The binder covered a largely helical patch on the CARD domain of rat caspase-1, where an exposed leucine and isoleucine lay among charged, mostly acidic side chains.

Target sequence: MADKVLRAKRKQFINSVSVGTINGLLDELLEKRVLNQEEMDTIKLANITVMEKARDLCDHVTKKGPRASQMFITYICNEDCYLAEILELQS

Starting binder, 63 residues: GFRRIVERQYRIVRFLIDRLYRRAQRVIEQGEGSREHSRRSRALRRMIRRLLRIRKKLRRLLQ

Backbone model:
Amino acid sequence: MADKVLRAKRKQFINSVSVGTINGLLDELLEKRVLNQEEMDTIKLANITVMEKARDLCDHVTKKGPRASQMFITYICNEDCYLAEILELQS
Amino acid sequence: GFRRIVERQYRIVRFLIDRLYRRAQRVIEQGEGSREHSRRSRALRRMIRRLLRIRKKLRRLLQ
């Protein structure tokens, strides 16, 4: 299931993601109503560094379950192919 | 009225969150790797989280 994939790739995601991809993920997940505005603001504002934001974002989405996790993975595969390759998501 | 008071408090809380966030950025930039600056930035993050919870409560009152 997609949430198990995110758990397995958590460290690699945190260490490899760009701020641009984090912002794109936040916007996409808000638009798809996976996140509400309060959750997005918490991830953006309670976390200062890119790695902190990445950790909180990944953990939040993983907790929301397989559907949310799949949307996260799909976004990365479509919009950040370099990261998708690092995470081995397109095999 | 009540709604106007809550709206004002909401704006104040948003302003405070922004100010604390920017201060936290500077603390991290100035003392990256320092134990003292890590402690200061953690305290600022706790304050931000508390204010975000207050903001959430204020937003619910406006619905």
């Amino acid at each position: 299931m997609a949430d198990k994939v995110l758990r397995a790739k958590r460290k690699q995601f945190i260490n490899s993601v760009s701020v641009g991809t984090i912002n794109g993920l936040l916007d996409e997940l808000l638009e798809k109503r996976v996140l509400n505005q309060e959750e997005m603001d918490t991830i953006k504002l309670a976390n200062i560094t890119v790695m902190e934001k990445a950790r909180d974002l990944c953990d939040h989405v993983t907790k929301k379950g397989p559907r949310a996790s799949q949307m996260f993975i799909t976004y990365i595969c479509n919009e950040d192919c370099y990261l998708a390759e690092i995470l081995e998501l397109q095999s | 009225g009540f709604r106007r008071i809550v709206e004002r408090q909401y704006r104040i809380v948003r302003f405070l969150i922004d100010r604390l966030y920017r201060r936290a950025q500077r603390v991290i930039e100035q003392g990256e790797g320092s134990r003292e600056h890590s402690r200061r930035s953690r305290a600022l993050r706790r304050m931000i989280r508390r204010l975000l919870r207050i903001r959430k409560k204020l937003r619910r009152l406006l619905q």

From the binder's first helix, Ile17, Tyr21, Ala24, Gln25 and Ile28 covered target Leu45, Ile48 and Thr49. From the second, the binder's own Ile48 and Leu52 met target Leu45, while Arg45, Arg55 and Arg59 formed salt bridges with target Glu52, Asp41 and Glu38, respectively.

All structures and effects described here were computed, and none was confirmed by experiment. Each variant carried substitutions in the binder and was compared with the baseline, the best design up to that point.

## Variant 1: position 52

Changing leucine 52 to isoleucine had a strongly negative predicted effect. Leucine had rested against target Thr42 and Leu45, whereas the variant could not be placed reliably on the target. The two side chains are equal in size and similarly hydrophobic, so shape probably mattered here.

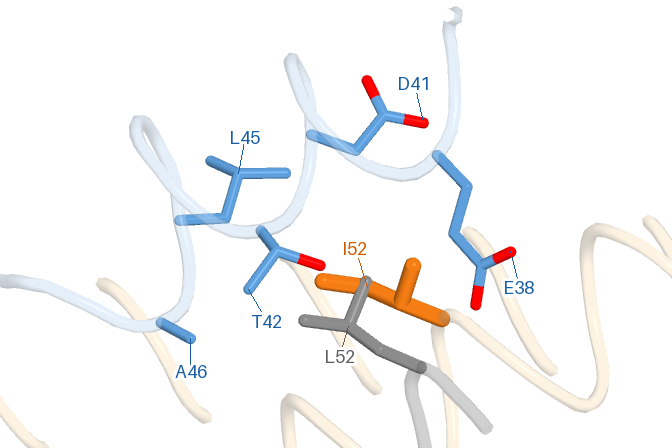
Leucine 52 (gray) to isoleucine (orange), with target Glu38, Asp41, Thr42, Leu45 and Ala46 in blue. These views use one predicted model apiece and draw its polar contacts as dashes; only those that persist from model to model count as bonds in the text.

## Variant 2: position 52

For leucine 52 to arginine, the predicted effect was also strongly negative. The contacts with target Thr42 and Leu45 gave way to an uncertain binding mode. Despite the acids nearby, a long, charged side chain may have been a poor partner for Leu45.

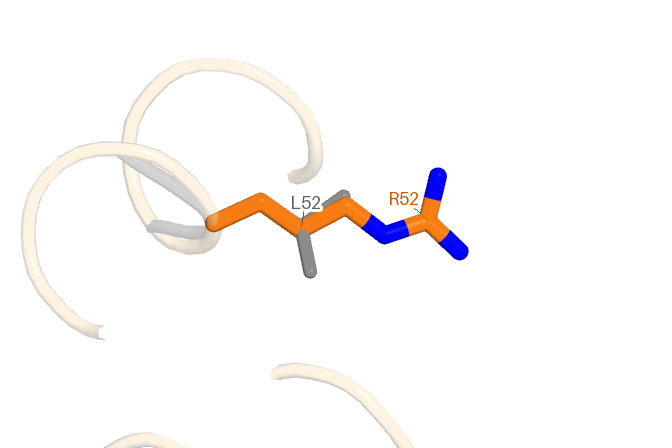
Leucine 52 to arginine, with the old binder laid onto the new pose and no target residue close enough to draw.

## Variant 3: position 28

Isoleucine 28 to valine gave a positive predicted effect and became the baseline. Isoleucine had touched target Ile48 and Thr49; valine, one carbon smaller, kept only Ile48. Binder Ile17 also lost contact with target Leu45, so the contacts alone did not explain the gain.

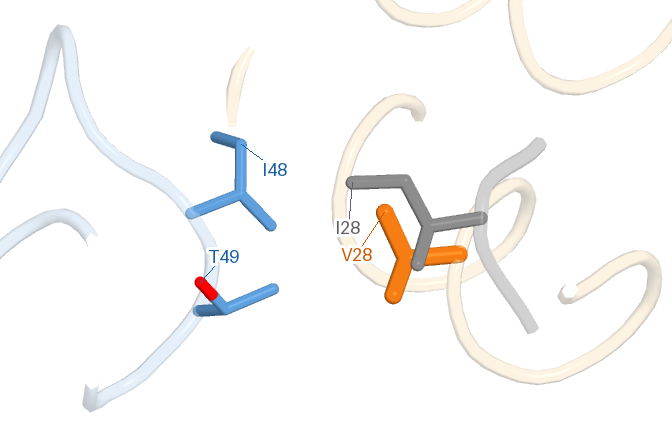
Isoleucine 28 to valine, beside target Ile48 and Thr49.

## Variant 4: position 28

With valine 28 to leucine, the predicted effect was negative, and valine stayed. Leucine touched target Thr49 instead of Ile48, suggesting that the hydrophobic contact with Ile48 was the more useful one. New contacts from binder Arg45 to target Glu52 and from binder Arg49 to the backbone of target Ala46 did not compensate.

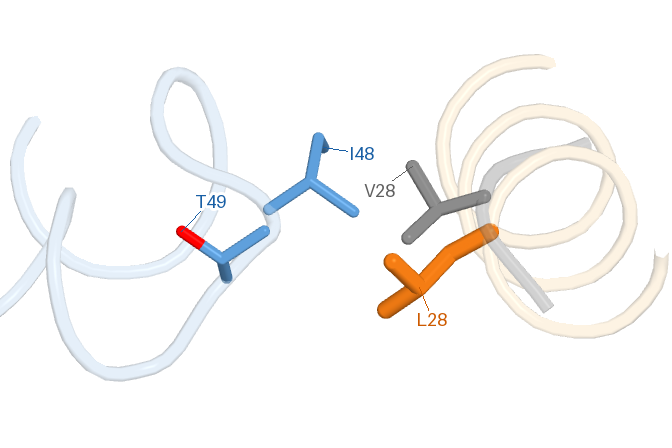
Valine 28 to leucine, beside target Ile48 and Thr49.

## Variant 5: positions 25, 48 and 56

Glutamine 25 to valine, isoleucine 48 to phenylalanine and lysine 56 to tyrosine together had a large negative predicted effect. In the baseline, Gln25 had grazed target Ile48, binder Ile48 had met target Leu45, and Lys56 had formed a salt bridge with target Glu38. No dependable complex emerged afterwards. Crowding by the new rings was plausible, but no single substitution could be blamed.

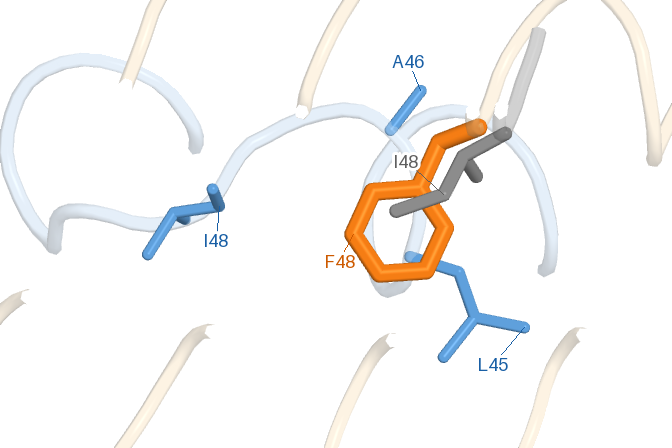
Binder isoleucine 48 to phenylalanine, with target Leu45, Ala46 and Ile48.

## Variant 6: position 49

The predicted effect of arginine 49 to phenylalanine was negative. The ring kept arginine's contact with target Ala46 and added Thr42, while binder Arg45 gained hydrogen bonds to target Asn47 and the Ala46 backbone. More contacts thus did not mean a better design. Losing a positive charge near an acidic surface may have outweighed them.

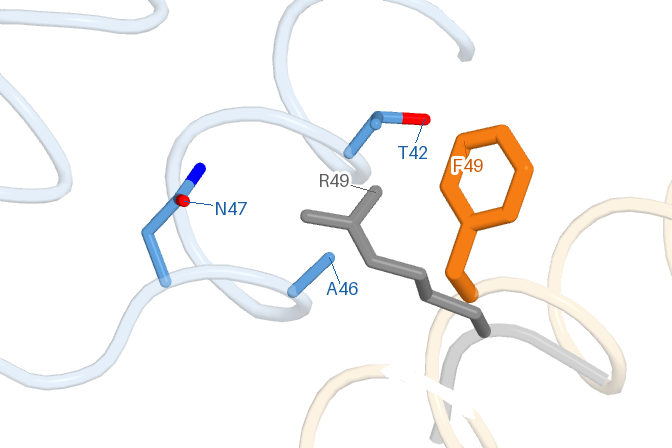
Arginine 49 to phenylalanine, near target Thr42, Ala46 and Asn47.

## Variant 7: position 45

Arginine 45 to tryptophan produced a sharply negative predicted effect. Arginine had lain against target Ile48 and paired with Glu52, but with tryptophan the binder's placement became uncertain. A broad, rigid ring probably fitted poorly where a flexible chain had been.

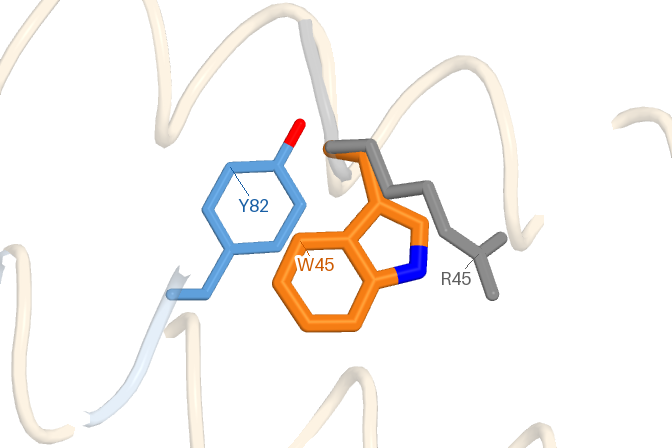
Arginine 45 to tryptophan, with the old binder laid onto the new pose near target Tyr82.

## Variant 8: positions 21, 45 and 52

Combining tyrosine 21 to phenylalanine, arginine 45 to methionine and leucine 52 to valine had a strongly negative predicted effect. The substitutions removed the hydroxyl that had bonded to target Lys53, removed the charge paired with target Glu52, and shortened a side chain touching target Asp41 and Leu45. The resulting complex was unreliable, and their separate contributions could not be told apart.

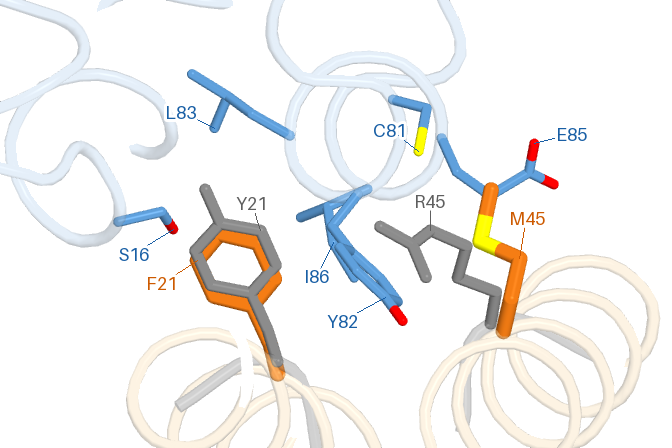
Tyrosine 21 to phenylalanine and arginine 45 to methionine, with the old binder laid onto the new pose near target residues including Ser16, Tyr82 and Glu85.

## Variant 9: position 45

For arginine 45 to lysine, the predicted effect was positive, making this the new baseline. Lysine preserved the contact with target Ile48 and the salt bridge to Glu52, and added packing against Ala46 and Glu52. Elsewhere, binder Arg49 paired with target Asp56, and binder Leu52 reached target Thr42. Lysine's slimmer tip may have let the helix settle more snugly.

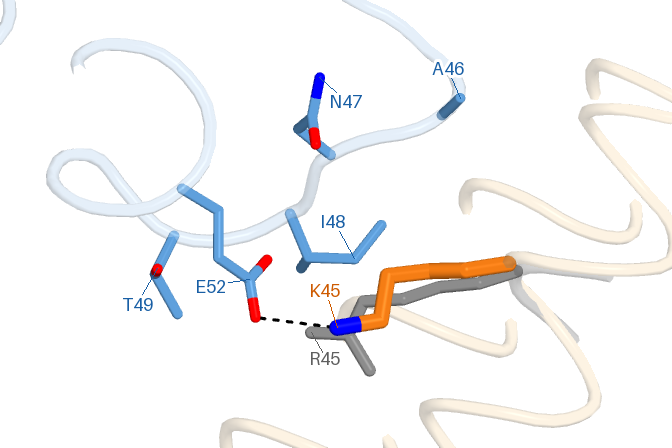
Arginine 45 to lysine, among target Ala46, Asn47, Ile48, Thr49 and Glu52.

## Variant 10: position 36

Glutamate 36 to alanine was neutral in its predicted effect and was not kept. Neither side chain made steady contact with the target. Some contacts shifted elsewhere, including loss of the bridge from binder Arg49 to target Asp56, which suggested that this pair was dispensable.

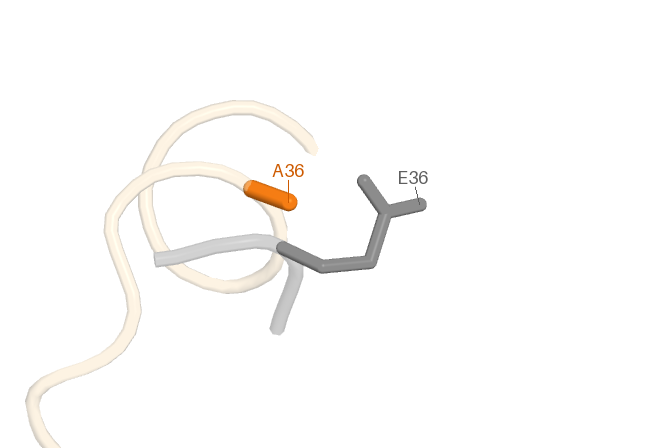
Glutamate 36 to alanine, with no target residue close enough to draw.

## Variant 11: positions 27, 55 and 56

Valine 27 to leucine, arginine 55 to lysine and lysine 56 to alanine had a slightly positive predicted effect, and all three entered the baseline. Position 27 stayed off the interface, Lys55 kept the salt bridge to target Asp41 without arginine's packing, and Ala56 still touched target Glu38. Binder Ile17, Val28 and Leu52 gained contacts with target Leu45, Thr49 and Asp41, respectively. The small benefit could not be assigned to any one substitution.

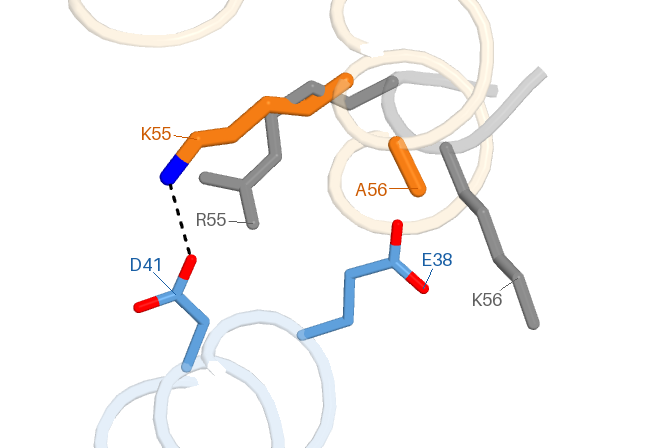
Arginine 55 to lysine and lysine 56 to alanine, facing target Glu38 and Asp41.

## Variant 12: position 56

Changing alanine 56 to histidine had essentially no predicted effect, so alanine remained. Histidine kept the contact with target Glu38 and added a hydrogen bond to Asp41, while binder Ile17 lost target Leu45. Hydrogen bonds at an interface's rim often add little because they replace bonds to water.

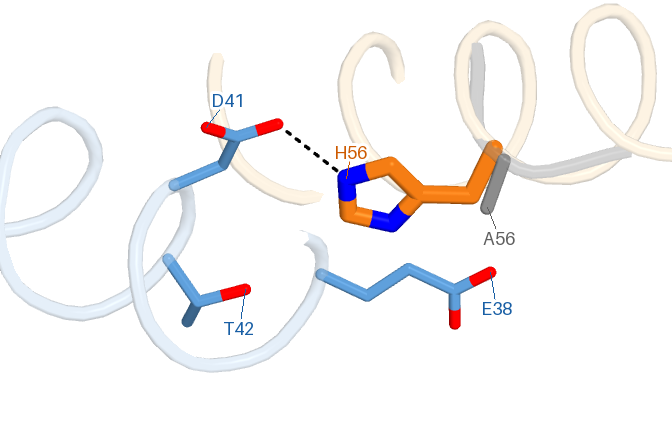
Alanine 56 to histidine, with target Glu38, Asp41 and Thr42.

## Variant 13: position 45

The predicted effect of lysine 45 to isoleucine was neutral, and lysine was retained. Isoleucine still lay against target Ala46 and Ile48 but could not form the salt bridge to Glu52. This suggested that nonpolar packing at this position could stand in for the charge pair.

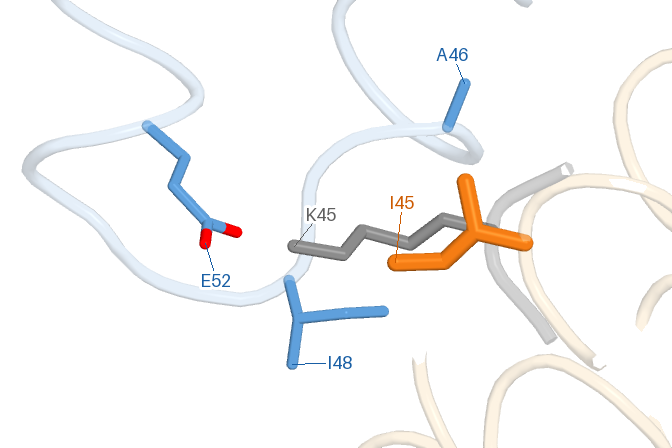
Lysine 45 to isoleucine, near target Ala46, Ile48 and Glu52.

## Variant 14: position 28

Valine 28 to isoleucine had a negligible predicted effect, leaving the baseline unchanged. Both residues touched target Ile48 and Thr49. Binder Gln25 gained contact with target Ile48, while binder Arg60 lost a salt bridge to target Glu38. Valine's earlier advantage apparently depended on the surrounding sequence.

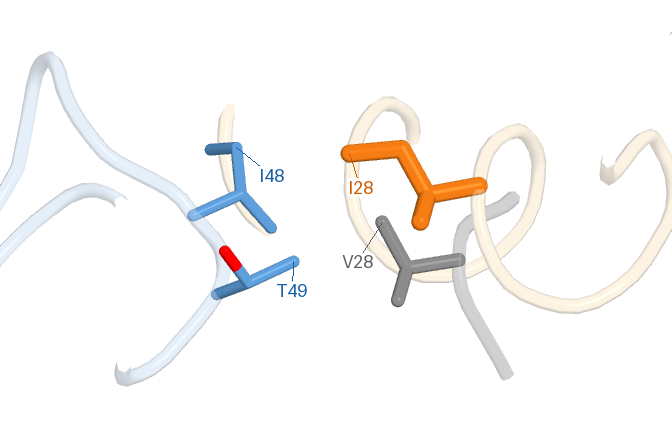
Valine 28 to isoleucine, beside target Ile48 and Thr49.

## Variant 15: positions 30, 32 and 50

Together, glutamine 30 to glutamate, glutamate 32 to proline and arginine 50 to alanine had a neutral predicted effect and were not adopted. None of these positions steadily engaged the target before or after, although binder Ile17 lost target Leu45. The proline fell in the connecting loop, where it is generally easier to accommodate than in a helix.

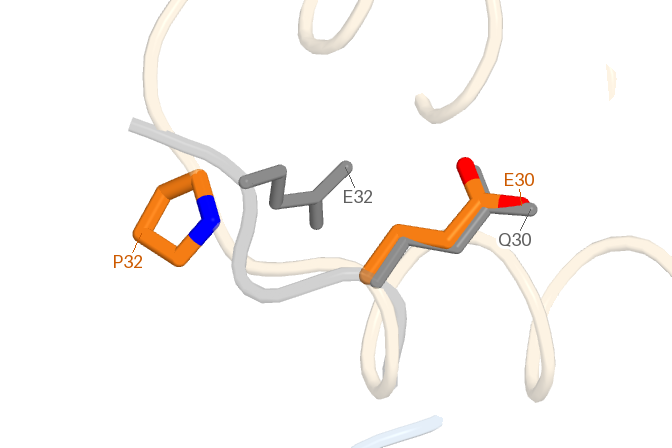
Glutamine 30 to glutamate and glutamate 32 to proline, with no target residue near enough to show.

## Variant 16: position 24

With alanine 24 to tyrosine, the predicted effect was strongly negative. Alanine's methyl group had sat directly against target Ile48, and the variant found no convincing placement. The helix probably passed too close to the target here to admit a ring.

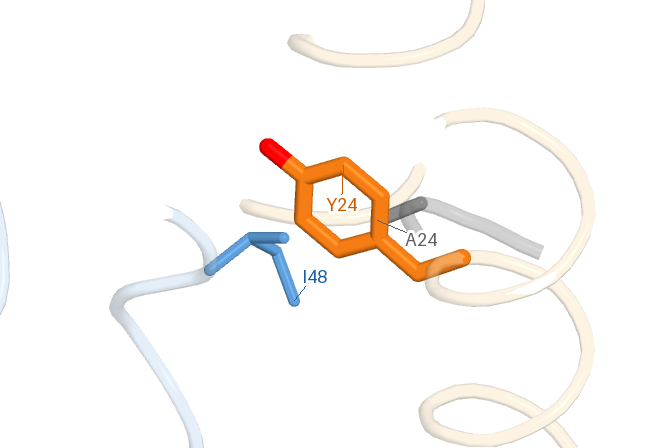
Alanine 24 to tyrosine, next to target Ile48.

## Variant 17: position 37

Histidine 37 to alanine had no appreciable predicted effect and was not carried forward. Neither residue held a lasting contact with the target. Elsewhere, binder Gln25 picked up target Ile48 as binder Val28 let go of target Thr49.

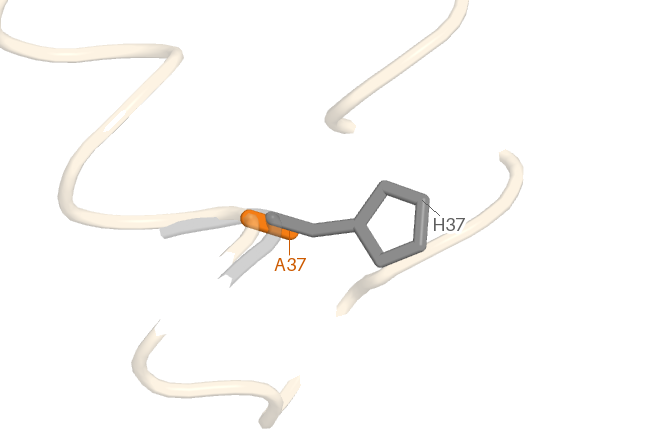
Histidine 37 to alanine, with no target residue close enough to draw.

## Variant 18: position 45

Lysine 45 to phenylalanine brought a large negative predicted effect. Lysine had engaged target Ala46, Ile48 and Glu52, whereas the variant had no well-defined binding mode. Since isoleucine had been tolerated and tryptophan had not, aromatic bulk was a likelier cause than the lost charge.

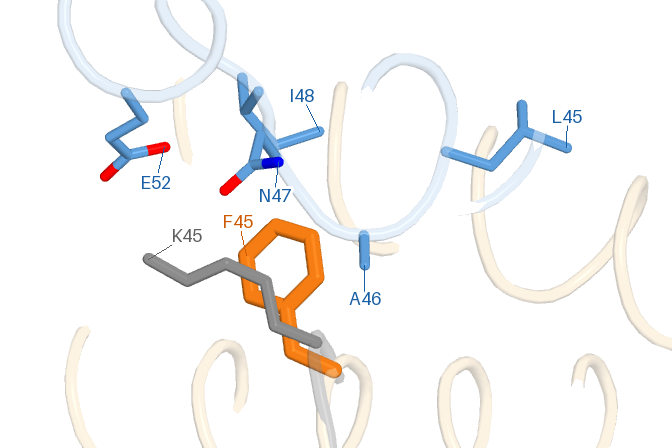
Lysine 45 to phenylalanine, among target Leu45, Ala46, Asn47, Ile48 and Glu52.

## Variant 19: position 52

For leucine 52 to valine, the predicted effect was slightly positive, and valine joined the baseline. It kept leucine's contact with target Asp41 but no longer reached Leu45, and binder Val28 lost target Thr49. These contacts explained neither the gain nor why the similar isoleucine had fared so poorly in the starting design.

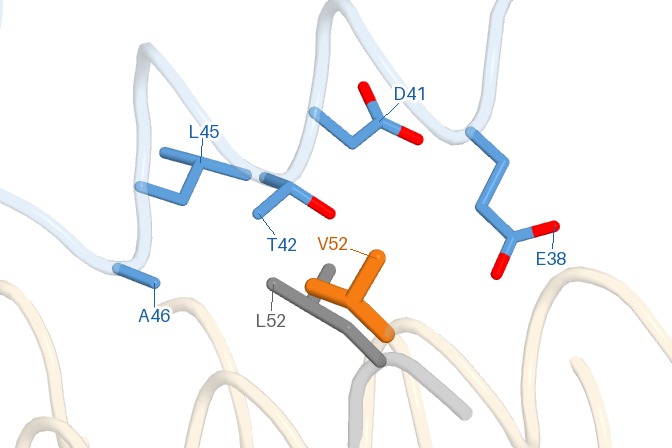
Leucine 52 to valine, with target Glu38, Asp41, Thr42, Leu45 and Ala46.

## What the predictions favored

Variant 19 was the best design overall, with a confidently modelled interface and a large positive predicted effect relative to the start. It carried valine 27 to leucine, isoleucine 28 to valine, arginine 45 to lysine, leucine 52 to valine, arginine 55 to lysine and lysine 56 to alanine.

Final binder: GFRRIVERQYRIVRFLIDRLYRRAQRLVEQGEGSREHSRRSRALKRMIRRLVRIKAKLRRLLQ

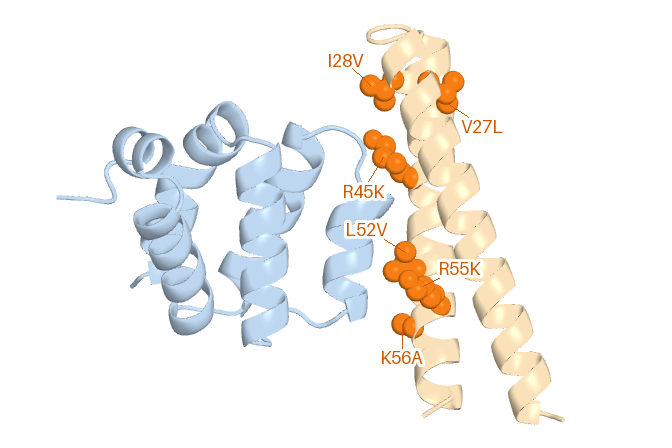
The final complex, with the target in pale blue, the binder in pale orange and side chains that differ from the start as orange spheres.

The predictions favored a close hydrophobic fit around target Leu45, Ala46 and Ile48, supplied by binder Ile17, Tyr21, Ala24, Val28 and Ile48, with Tyr21 also hydrogen bonding to target Lys53. Position 24 appeared to need a small side chain, and position 28 suited valine or, in the later sequence, isoleucine. Binder positions 17, 21 and 48 were never varied alone, so their preferences remained open.

Around that center, the favored design had Arg49 against target Ala46 and set Lys45, Lys55 and Arg60 opposite target Glu52, Asp41 and Glu38. Position 45 accepted lysine or isoleucine, position 52 valine or leucine, and position 56 alanine or histidine. The predictions argued against leucine at binder position 28, isoleucine or arginine at 52, and aromatic rings at 24, 45 and 49.